# Mutating a helical minibinder against a DUF6630 protein

The target is a DUF6630 domain-containing protein from Candidatus Collierbacteria. Its binding site spans loops, strands and part of a helix, mixing many acidic side chains with aromatic and other nonpolar ones.

Target sequence: MRLTQSERKAIFDQALGANKSFGVDWNFDAEDVAFNIKQVVPHLDINGVRPKQINGDWIEIVTIEGKDYQFNLDSEIKPLEIVGKANLHLKSTGQTFVLFDSKDDEYCFILISLSELPEYLEKGFIEI

The binder has 63 residues and meets the site with two helices.

Starting sequence: LTFEQKQYIIYREHLEASRADRARAELVGATSEERRAAHDEIYQVFLEKPRILQAEHDAEQRQ

The predicted pose of the binder on its target:
């Protein structure tokens, strides 16, 4: 039951209209990604974006539900990494983001109930 | 200003530059390759300011 790219895009677009999805480019900073997550999941406590230097690398620190997570400032997969950490907390309340592979520079995420996850994976969405 | 406050200001300046470039790239319809090149250029400029600040800080700590 794998859907086509167009059919998955239609699901993402419908979710966008329902405020259940968002898209960010690979070069979005952690503050922008956290803001987008917060717009879709307003009850998630995600904040505290600040810089730090470790071993000569710049990182961004994001606090999610009181826990600090570190992300390389220049990582091209940083939006995926941040949403992945958010998912650790969302799954405890029966929710998760899945990825729609847009085949371009944009990461596209859809918030679903955890009970829907097998259906979305079968359709060709990607677990994070 | 403390060292950490100066670092934060440089970081904020980088975020604003990156966001401004992204907005300009969208307006002009930049290709993916052009967007990557602009990103890399902005990032290289960003890397130089913290290096200078660190060197000044280290010199001050030796006094």
């Amino acid at each position: 039951m794998r859907l086509t790219q167009s059919e998955r895009k239609a699901i993402f677009d419908q979710a966008l209209g329902a405020n259940k999805s968002f898209g960010v480019d690979w070069n979005f900073d952690a503050e922008d990604v956290a803001f987008n997550i917060k717009q879709v999941v307003p009850h998630l406590d995600i904040n505290g974006v600040r810089p730090k230097q470790i071993n000569g690398d710049w990182i961004e620190i994001v606090t999610i539900e009181g826990k600090d997570y570190q992300f390389n400032l220049d990582s091209e997969i940083k939006p995926l990494e941040i949403v992945g950490k958010a998912n650790l907390h969302l799954k405890s309340t029966g929710q998760t983001f899945v990825l729609f592979d847009s085949k371009d520079d944009e990461y596209c995420f859809i918030l679903i109930s955890l009970s829907e996850l097998p259906e979305y994976l079968e359709k060709g969405f990607i677990e994070i | 200003l403390t060292f950490e406050q100066k670092q934060y200001i440089i970081y904020r300046e980088h975020l604003e530059a990156s966001r401004a470039d992204r907005a300009r790239a969208e307006l002009v319809g930049a290709t993916s390759e052009e967007r990557r090149a602009a990103h890399d250029e902005i990032y290289q400029v960003f890397l130089e300011k913290p290096r200078i600040l660190q060197a000044e800080h280290d010199a001050e700590q030796r006094q």

Every structure and every verdict on binding here comes from computation, not from experiment. Each mutant is made from the working design, meaning the best so far, and compared with it. Mutations always refer to binder residues.

## Ser18→Glu

Problem: Ser18, on the first helix, only grazes target Asn27. What happens with glutamate there?

Solution: The mutant is less likely to bind, by the model, and the starting design stays. No reliable pose emerges, but an added negative charge may be unwelcome at so acidic a site.

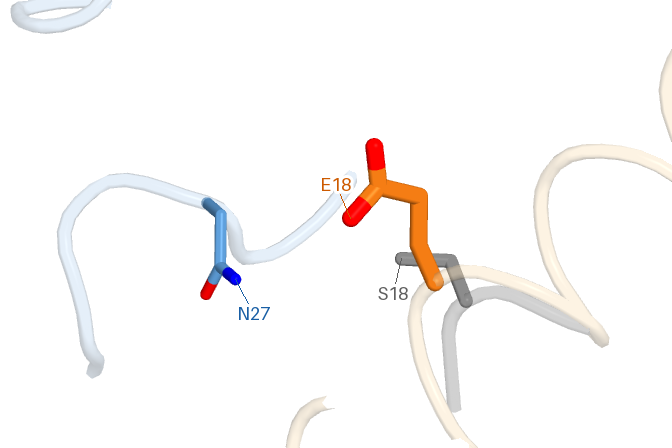
Ser18→Glu beside target Asn27, with the old side chain gray, the new one orange and the target's residues blue. These views use one predicted model apiece and draw its polar contacts as dashes; the text goes by what most predictions agree on, which may be fewer bonds.

## Pro50→Asn

Problem: Pro50, on the second helix, rests against target Trp58. How does asparagine compare?

Solution: By the model, binding is more likely, and this mutant becomes the working design. Asn50 still meets Trp58. Binder Tyr11 gains target Leu73, and binder Arg22 and His39 reach target Asn27, while binder Arg19 loses its salt bridge to target Asp29. Removing proline may let the helix settle differently.

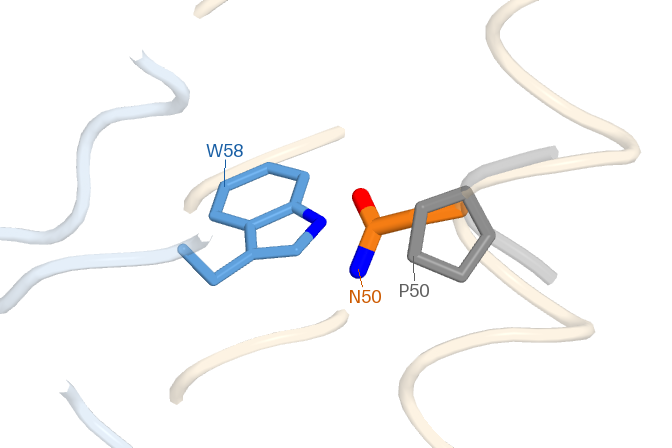
Pro50→Asn with target Trp58.

## Gln7→Asn and Leu15→Met

Problem: On the first helix, Gln7 touches target Trp58, and Leu15 lies against target Asp29 and Glu31. What follows from a shorter amide and a longer nonpolar chain?

Solution: The pair is far less likely to bind, by the model, and is dropped. It cannot be placed with confidence. Lost reach or altered packing could be responsible, but the two mutations are not separated.

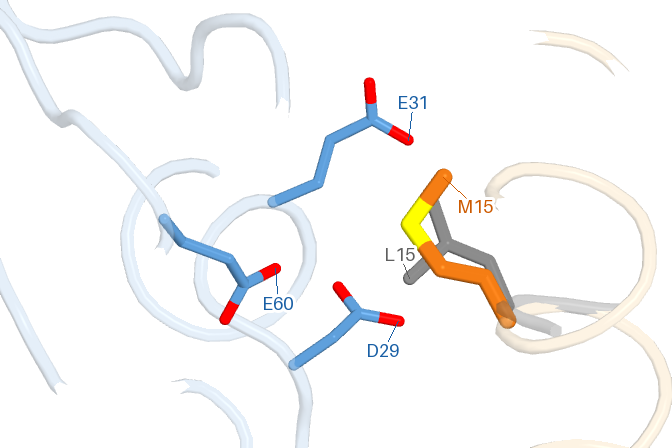
Leu15→Met with target Asp29, Glu31 and Glu60.

## His39→Asn

Problem: His39, on the second helix, contacts target Trp26 and Asn27 and hydrogen-bonds to target Asp74. What does asparagine do here?

Solution: The model finds this mutant more likely to bind, so Asn39 joins the working design. It retains only the Trp26 contact. Elsewhere, binder Arg19 regains its bridge to target Asp29, binder Arg22 leaves Asn27, and binder Asp40 no longer sits near the like-charged Asp74. Better electrostatics may outweigh the lost hydrogen bond.

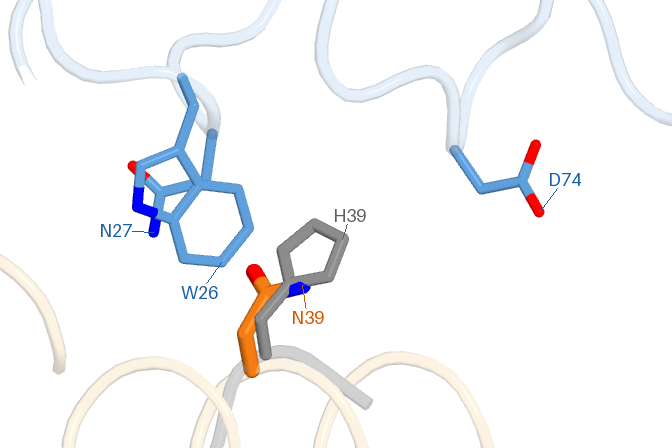
His39→Asn with target Trp26, Asn27 and Asp74.

## His14→Tyr

Problem: His14, on the first helix, just brushes target Leu73. Does a larger ring make a difference?

Solution: Binding is about as likely as before, by the model, and His14 stays. Tyr14 packs against Leu73, but binder Tyr11 loses that same contact, so one ring seems simply to replace the other.

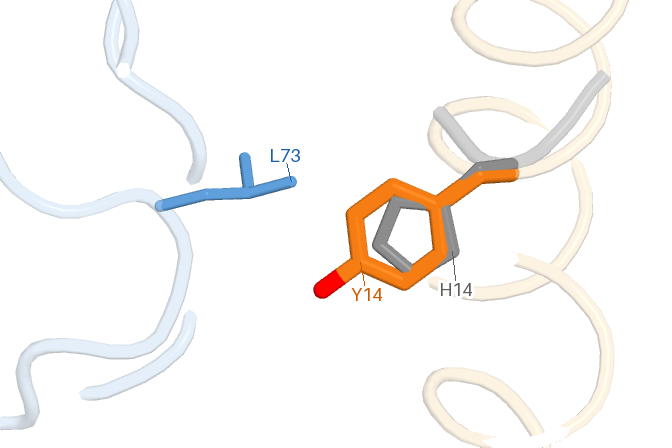
His14→Tyr with target Leu73.

## Arg19→Trp and Asn39→Trp

Problem: Arg19, on the first helix, forms salt bridges with target Asp29, Glu31 and Asp32, while Asn39 touches target Trp26. How do two tryptophans fare?

Solution: The model makes binding far less likely, and neither is kept. There is no dependable pose. Tryptophan cannot replace arginine's salt bridges, which is a plausible cause, though bulk at position 39 may also matter.

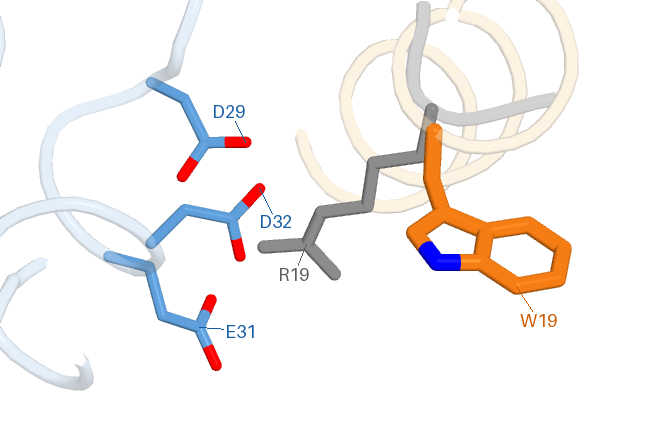
Arg19→Trp with target Asp29, Glu31 and Asp32.

## Arg22→His and Arg36→Pro

Problem: Arg22, on the first helix, lies against target Phe28 and pairs with target Asp32. Arg36, on the second, meets target Trp26 and pairs with target Glu76 and Asp105. What if both are replaced?

Solution: This mutant is far less likely to bind, by the model, and both arginines stay. Its placement is uncertain. Losing two positive charges probably hurts, and proline may also distort the helix.

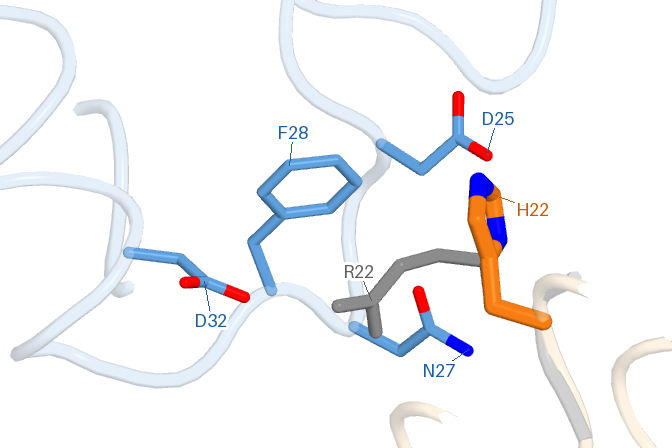
Arg22→His, laid onto the earlier design's pose, with target Asp25, Asn27, Phe28 and Asp32.

## Tyr11→Trp and Asn39→Met

Problem: Tyr11, on the first helix, sits against target Pro51, Glu60 and Leu73 and hydrogen-bonds to Glu60. Asn39 touches target Trp26. What comes of enlarging both?

Solution: By the model, binding becomes much less likely, and the pair is discarded. No trustworthy complex is predicted. Tryptophan lacks tyrosine's hydroxyl and may fit poorly, but methionine could share the blame.

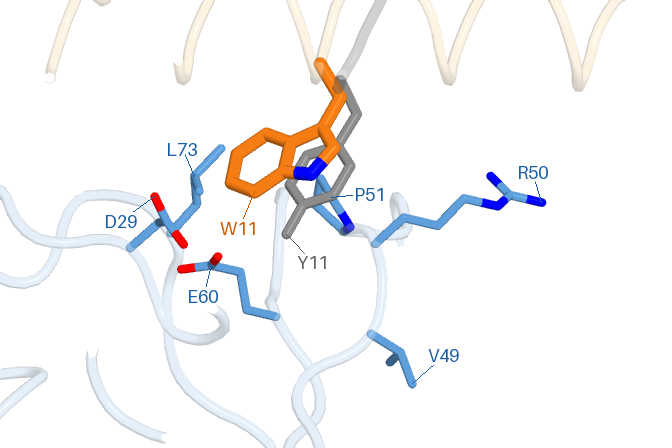
Tyr11→Trp with target Asp29, Val49, Arg50, Pro51, Glu60 and Leu73.

## Asp40→Arg and Asn50→Gln

Problem: On the second helix, Asp40 has no lasting target contact, and Asn50 rests on target Trp58. What do a charge reversal and a longer amide bring?

Solution: The mutant is far more likely to bind, by the model, and becomes the working design. The contacts do not explain this: Arg40 has no steady partner, and Gln50 still meets Trp58. Longer-range attraction to the acidic site or a better fit on the ring may contribute, but neither mutation is tested alone.

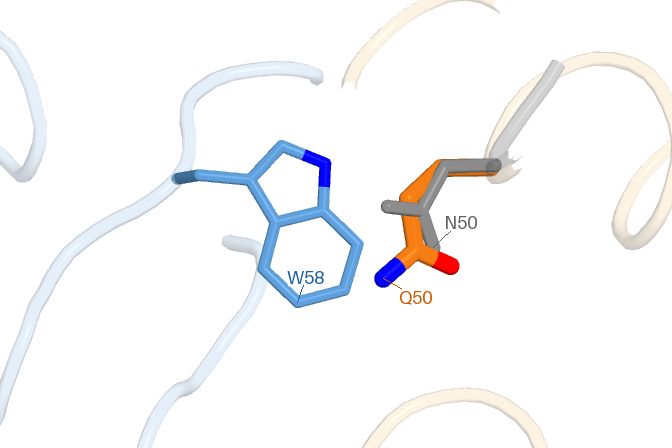
Asn50→Gln with target Trp58.

## Leu15→Phe

Problem: Leu15 now touches only target Asp29. How does an aromatic ring do in its place?

Solution: The model rates the mutant far less likely to bind, so leucine stays. Phe15 contacts target Asp29, Glu31 and Asp32, and binder Arg22 reaches target Asn27, but binder Arg19 loses its bridges to Asp29 and Glu31. The ring appears to crowd out a charged partner that suits these acids better.

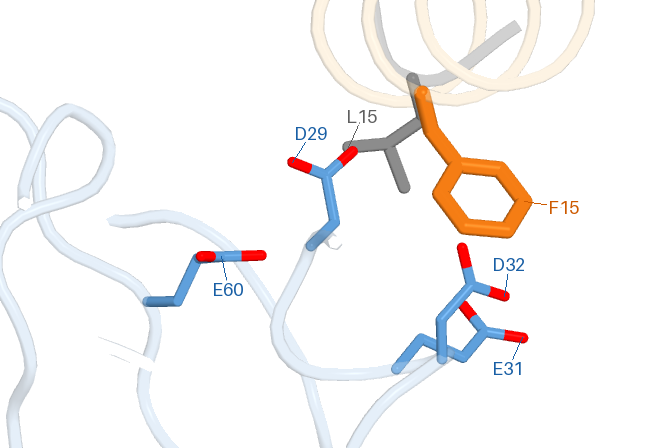
Leu15→Phe with target Asp29, Glu31, Asp32 and Glu60.

## Tyr11→Met

Problem: Tyr11 lies against target Pro51 and Glu60, hydrogen-bonding to the latter. What happens with flexible methionine?

Solution: Binding is far less likely, by the model, and tyrosine is retained. The mutant has no convincing pose. Together with the tryptophan mutant, this suggests that tyrosine's particular shape and hydroxyl matter here.

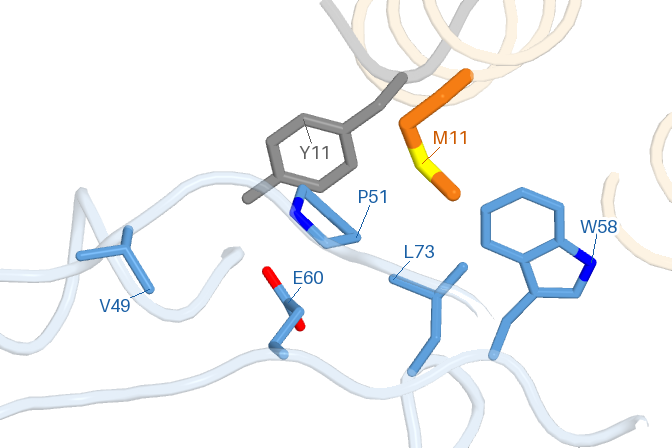
Tyr11→Met with target Val49, Pro51, Trp58, Glu60 and Leu73.

## Arg35→Ser

Problem: Arg35, on the second helix, forms a salt bridge with target Asp25. What does a small polar residue change?

Solution: The serine mutant is less likely to bind, by the model, and is set aside. Ser35 only skims target Trp26 and Asn27. Binder His14 gains target Leu73 and binder Arg22 gains Asn27, apparently too little to repay the lost bridge.

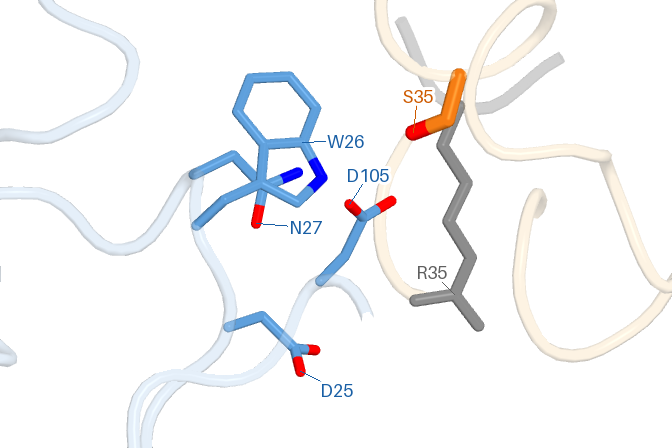
Arg35→Ser with target Asp25, Trp26, Asn27 and Asp105.

## Arg36→Gln and Asn39→Asp

Problem: Both residues touch target Trp26, and Arg36 also bridges to target Glu76 and Asp105. How do a neutral amide and an acid compare?

Solution: By the model, they leave the design far less likely to bind, and neither is adopted. Both still meet Trp26, and Asp39 hydrogen-bonds to target Asn27, but the bridges are gone. The combined shift toward negative charge probably outweighs the new bond.

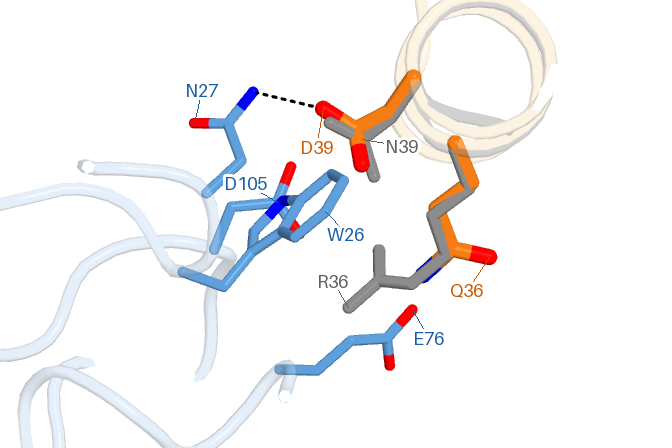
Arg36→Gln and Asn39→Asp with target Trp26, Asn27, Glu76 and Asp105.

## Tyr43→Arg

Problem: Tyr43, on the second helix, lies across target Leu73 and Asp74. What does a positive charge do there?

Solution: The model judges binding much less likely, so Tyr43 stays. Arg43 touches Asp74 without forming a salt bridge and loses Leu73. This spot seems to need a ring's nonpolar surface more than a charge.

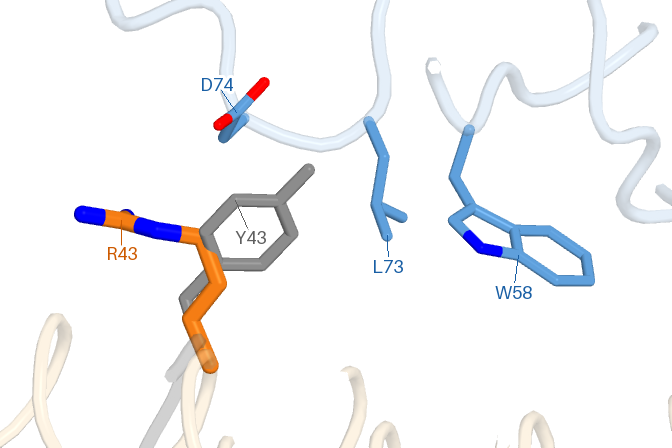
Tyr43→Arg with target Trp58, Leu73 and Asp74.

## Phe46→Leu

Problem: Phe46, on the second helix, contacts target Trp58 and Leu73. How does a smaller hydrophobic residue fare?

Solution: With leucine, the design is less likely to bind, by the model, and Phe46 remains. Leu46 keeps Trp58 but loses Leu73. Binder Ile10 and Tyr11 now meet Trp58 as binder Gln7 leaves it, and binder His14 reaches Leu73. Leucine is probably too small to span both partners.

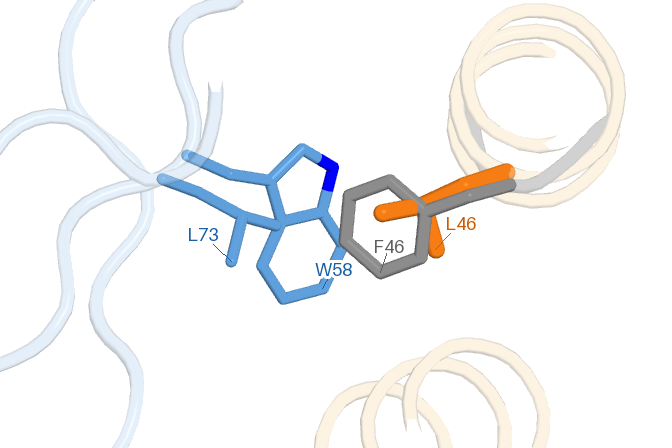
Phe46→Leu with target Trp58 and Leu73.

## Glu26→Asp

Problem: Glu26, on the first helix, makes no persistent target contact. Does shortening it matter?

Solution: The mutant is about equally likely to bind, by the model, and is not carried forward. Asp26 sits near the like-charged target Asp25, which loses its bridge to binder Arg35. Both changes look unfavorable, so the contacts do not explain the even result.

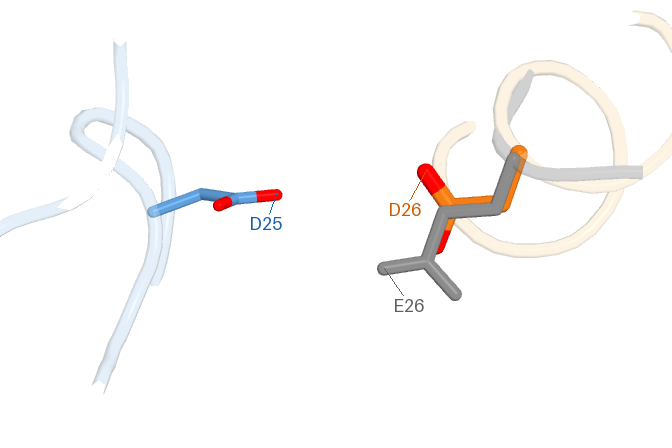
Glu26→Asp with target Asp25.

## Glu16→Asp and Tyr43→Phe

Problem: Glu16, on the first helix, has no regular target partner, while Tyr43 covers target Leu73 and Asp74. What if the acid is shortened and the hydroxyl removed?

Solution: The modelled likelihood of binding is essentially unchanged, and the working design stands. Asp16 still lacks a partner, and Phe43 keeps both contacts. Set beside Tyr43→Arg, this suggests that the ring matters more than the hydroxyl.

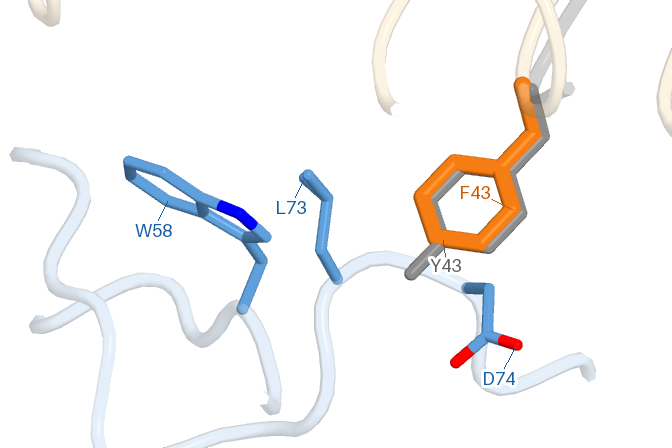
Tyr43→Phe with target Trp58, Leu73 and Asp74.

## Ser18→Gly

Problem: Ser18 still makes only glancing contact with target Asn27. What if its side chain is removed?

Solution: By the model, binding is roughly as likely, and serine stays. Gly18 has no stable contact. Binder Arg22 now meets Asn27 and hydrogen-bonds to its backbone, and binder His14 touches target Leu73. Serine seems dispensable, so glutamate's earlier cost probably reflects its charge or size.

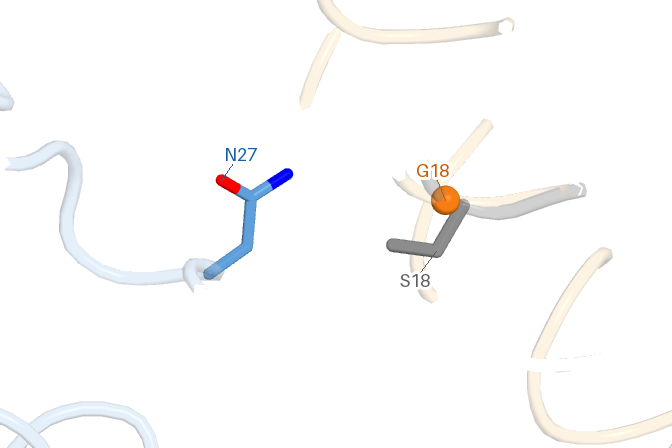
Ser18→Gly with target Asn27.

## The final design

The best design is the one reached with Asp40→Arg and Asn50→Gln. It differs from the start by His39→Asn, Asp40→Arg and Pro50→Gln, and is far more likely to bind, by the model, with a confidently predicted interface.

Final sequence: LTFEQKQYIIYREHLEASRADRARAELVGATSEERRAANREIYQVFLEKQRILQAEHDAEQRQ

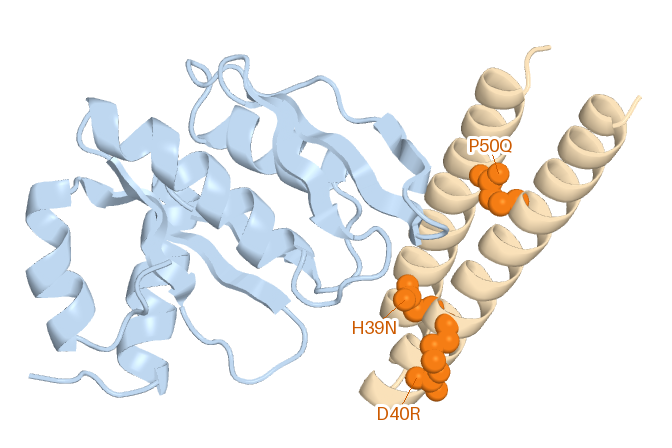
The final complex, with the target pale blue, the binder pale orange and the side chains that differ from the start as orange spheres.

## What this target wants from a binder

The predictions favor arginines facing the target's acids: binder Arg19 with Asp29, Glu31 and Asp32, binder Arg22 with Asp32, binder Arg35 with Asp25, and binder Arg36 with Glu76 and Asp105. Of these, only Arg35 is tested alone.

They also favor aromatic rings on the patch formed by target Pro51, Trp58 and Leu73. On the binder, that means tyrosine at 11, hydrogen-bonded to target Glu60, phenylalanine at 46, and either ring at 43. Leucine suits position 15, a small residue 18, and asparagine 39, while Arg40 and Gln50 are favored as a pair.

The predictions weigh against proline at 50, glutamate at 18, a ring at 15 and trading away the arginines. Positive charge does not help everywhere, however: at 43, they prefer an aromatic ring even with a target acid alongside.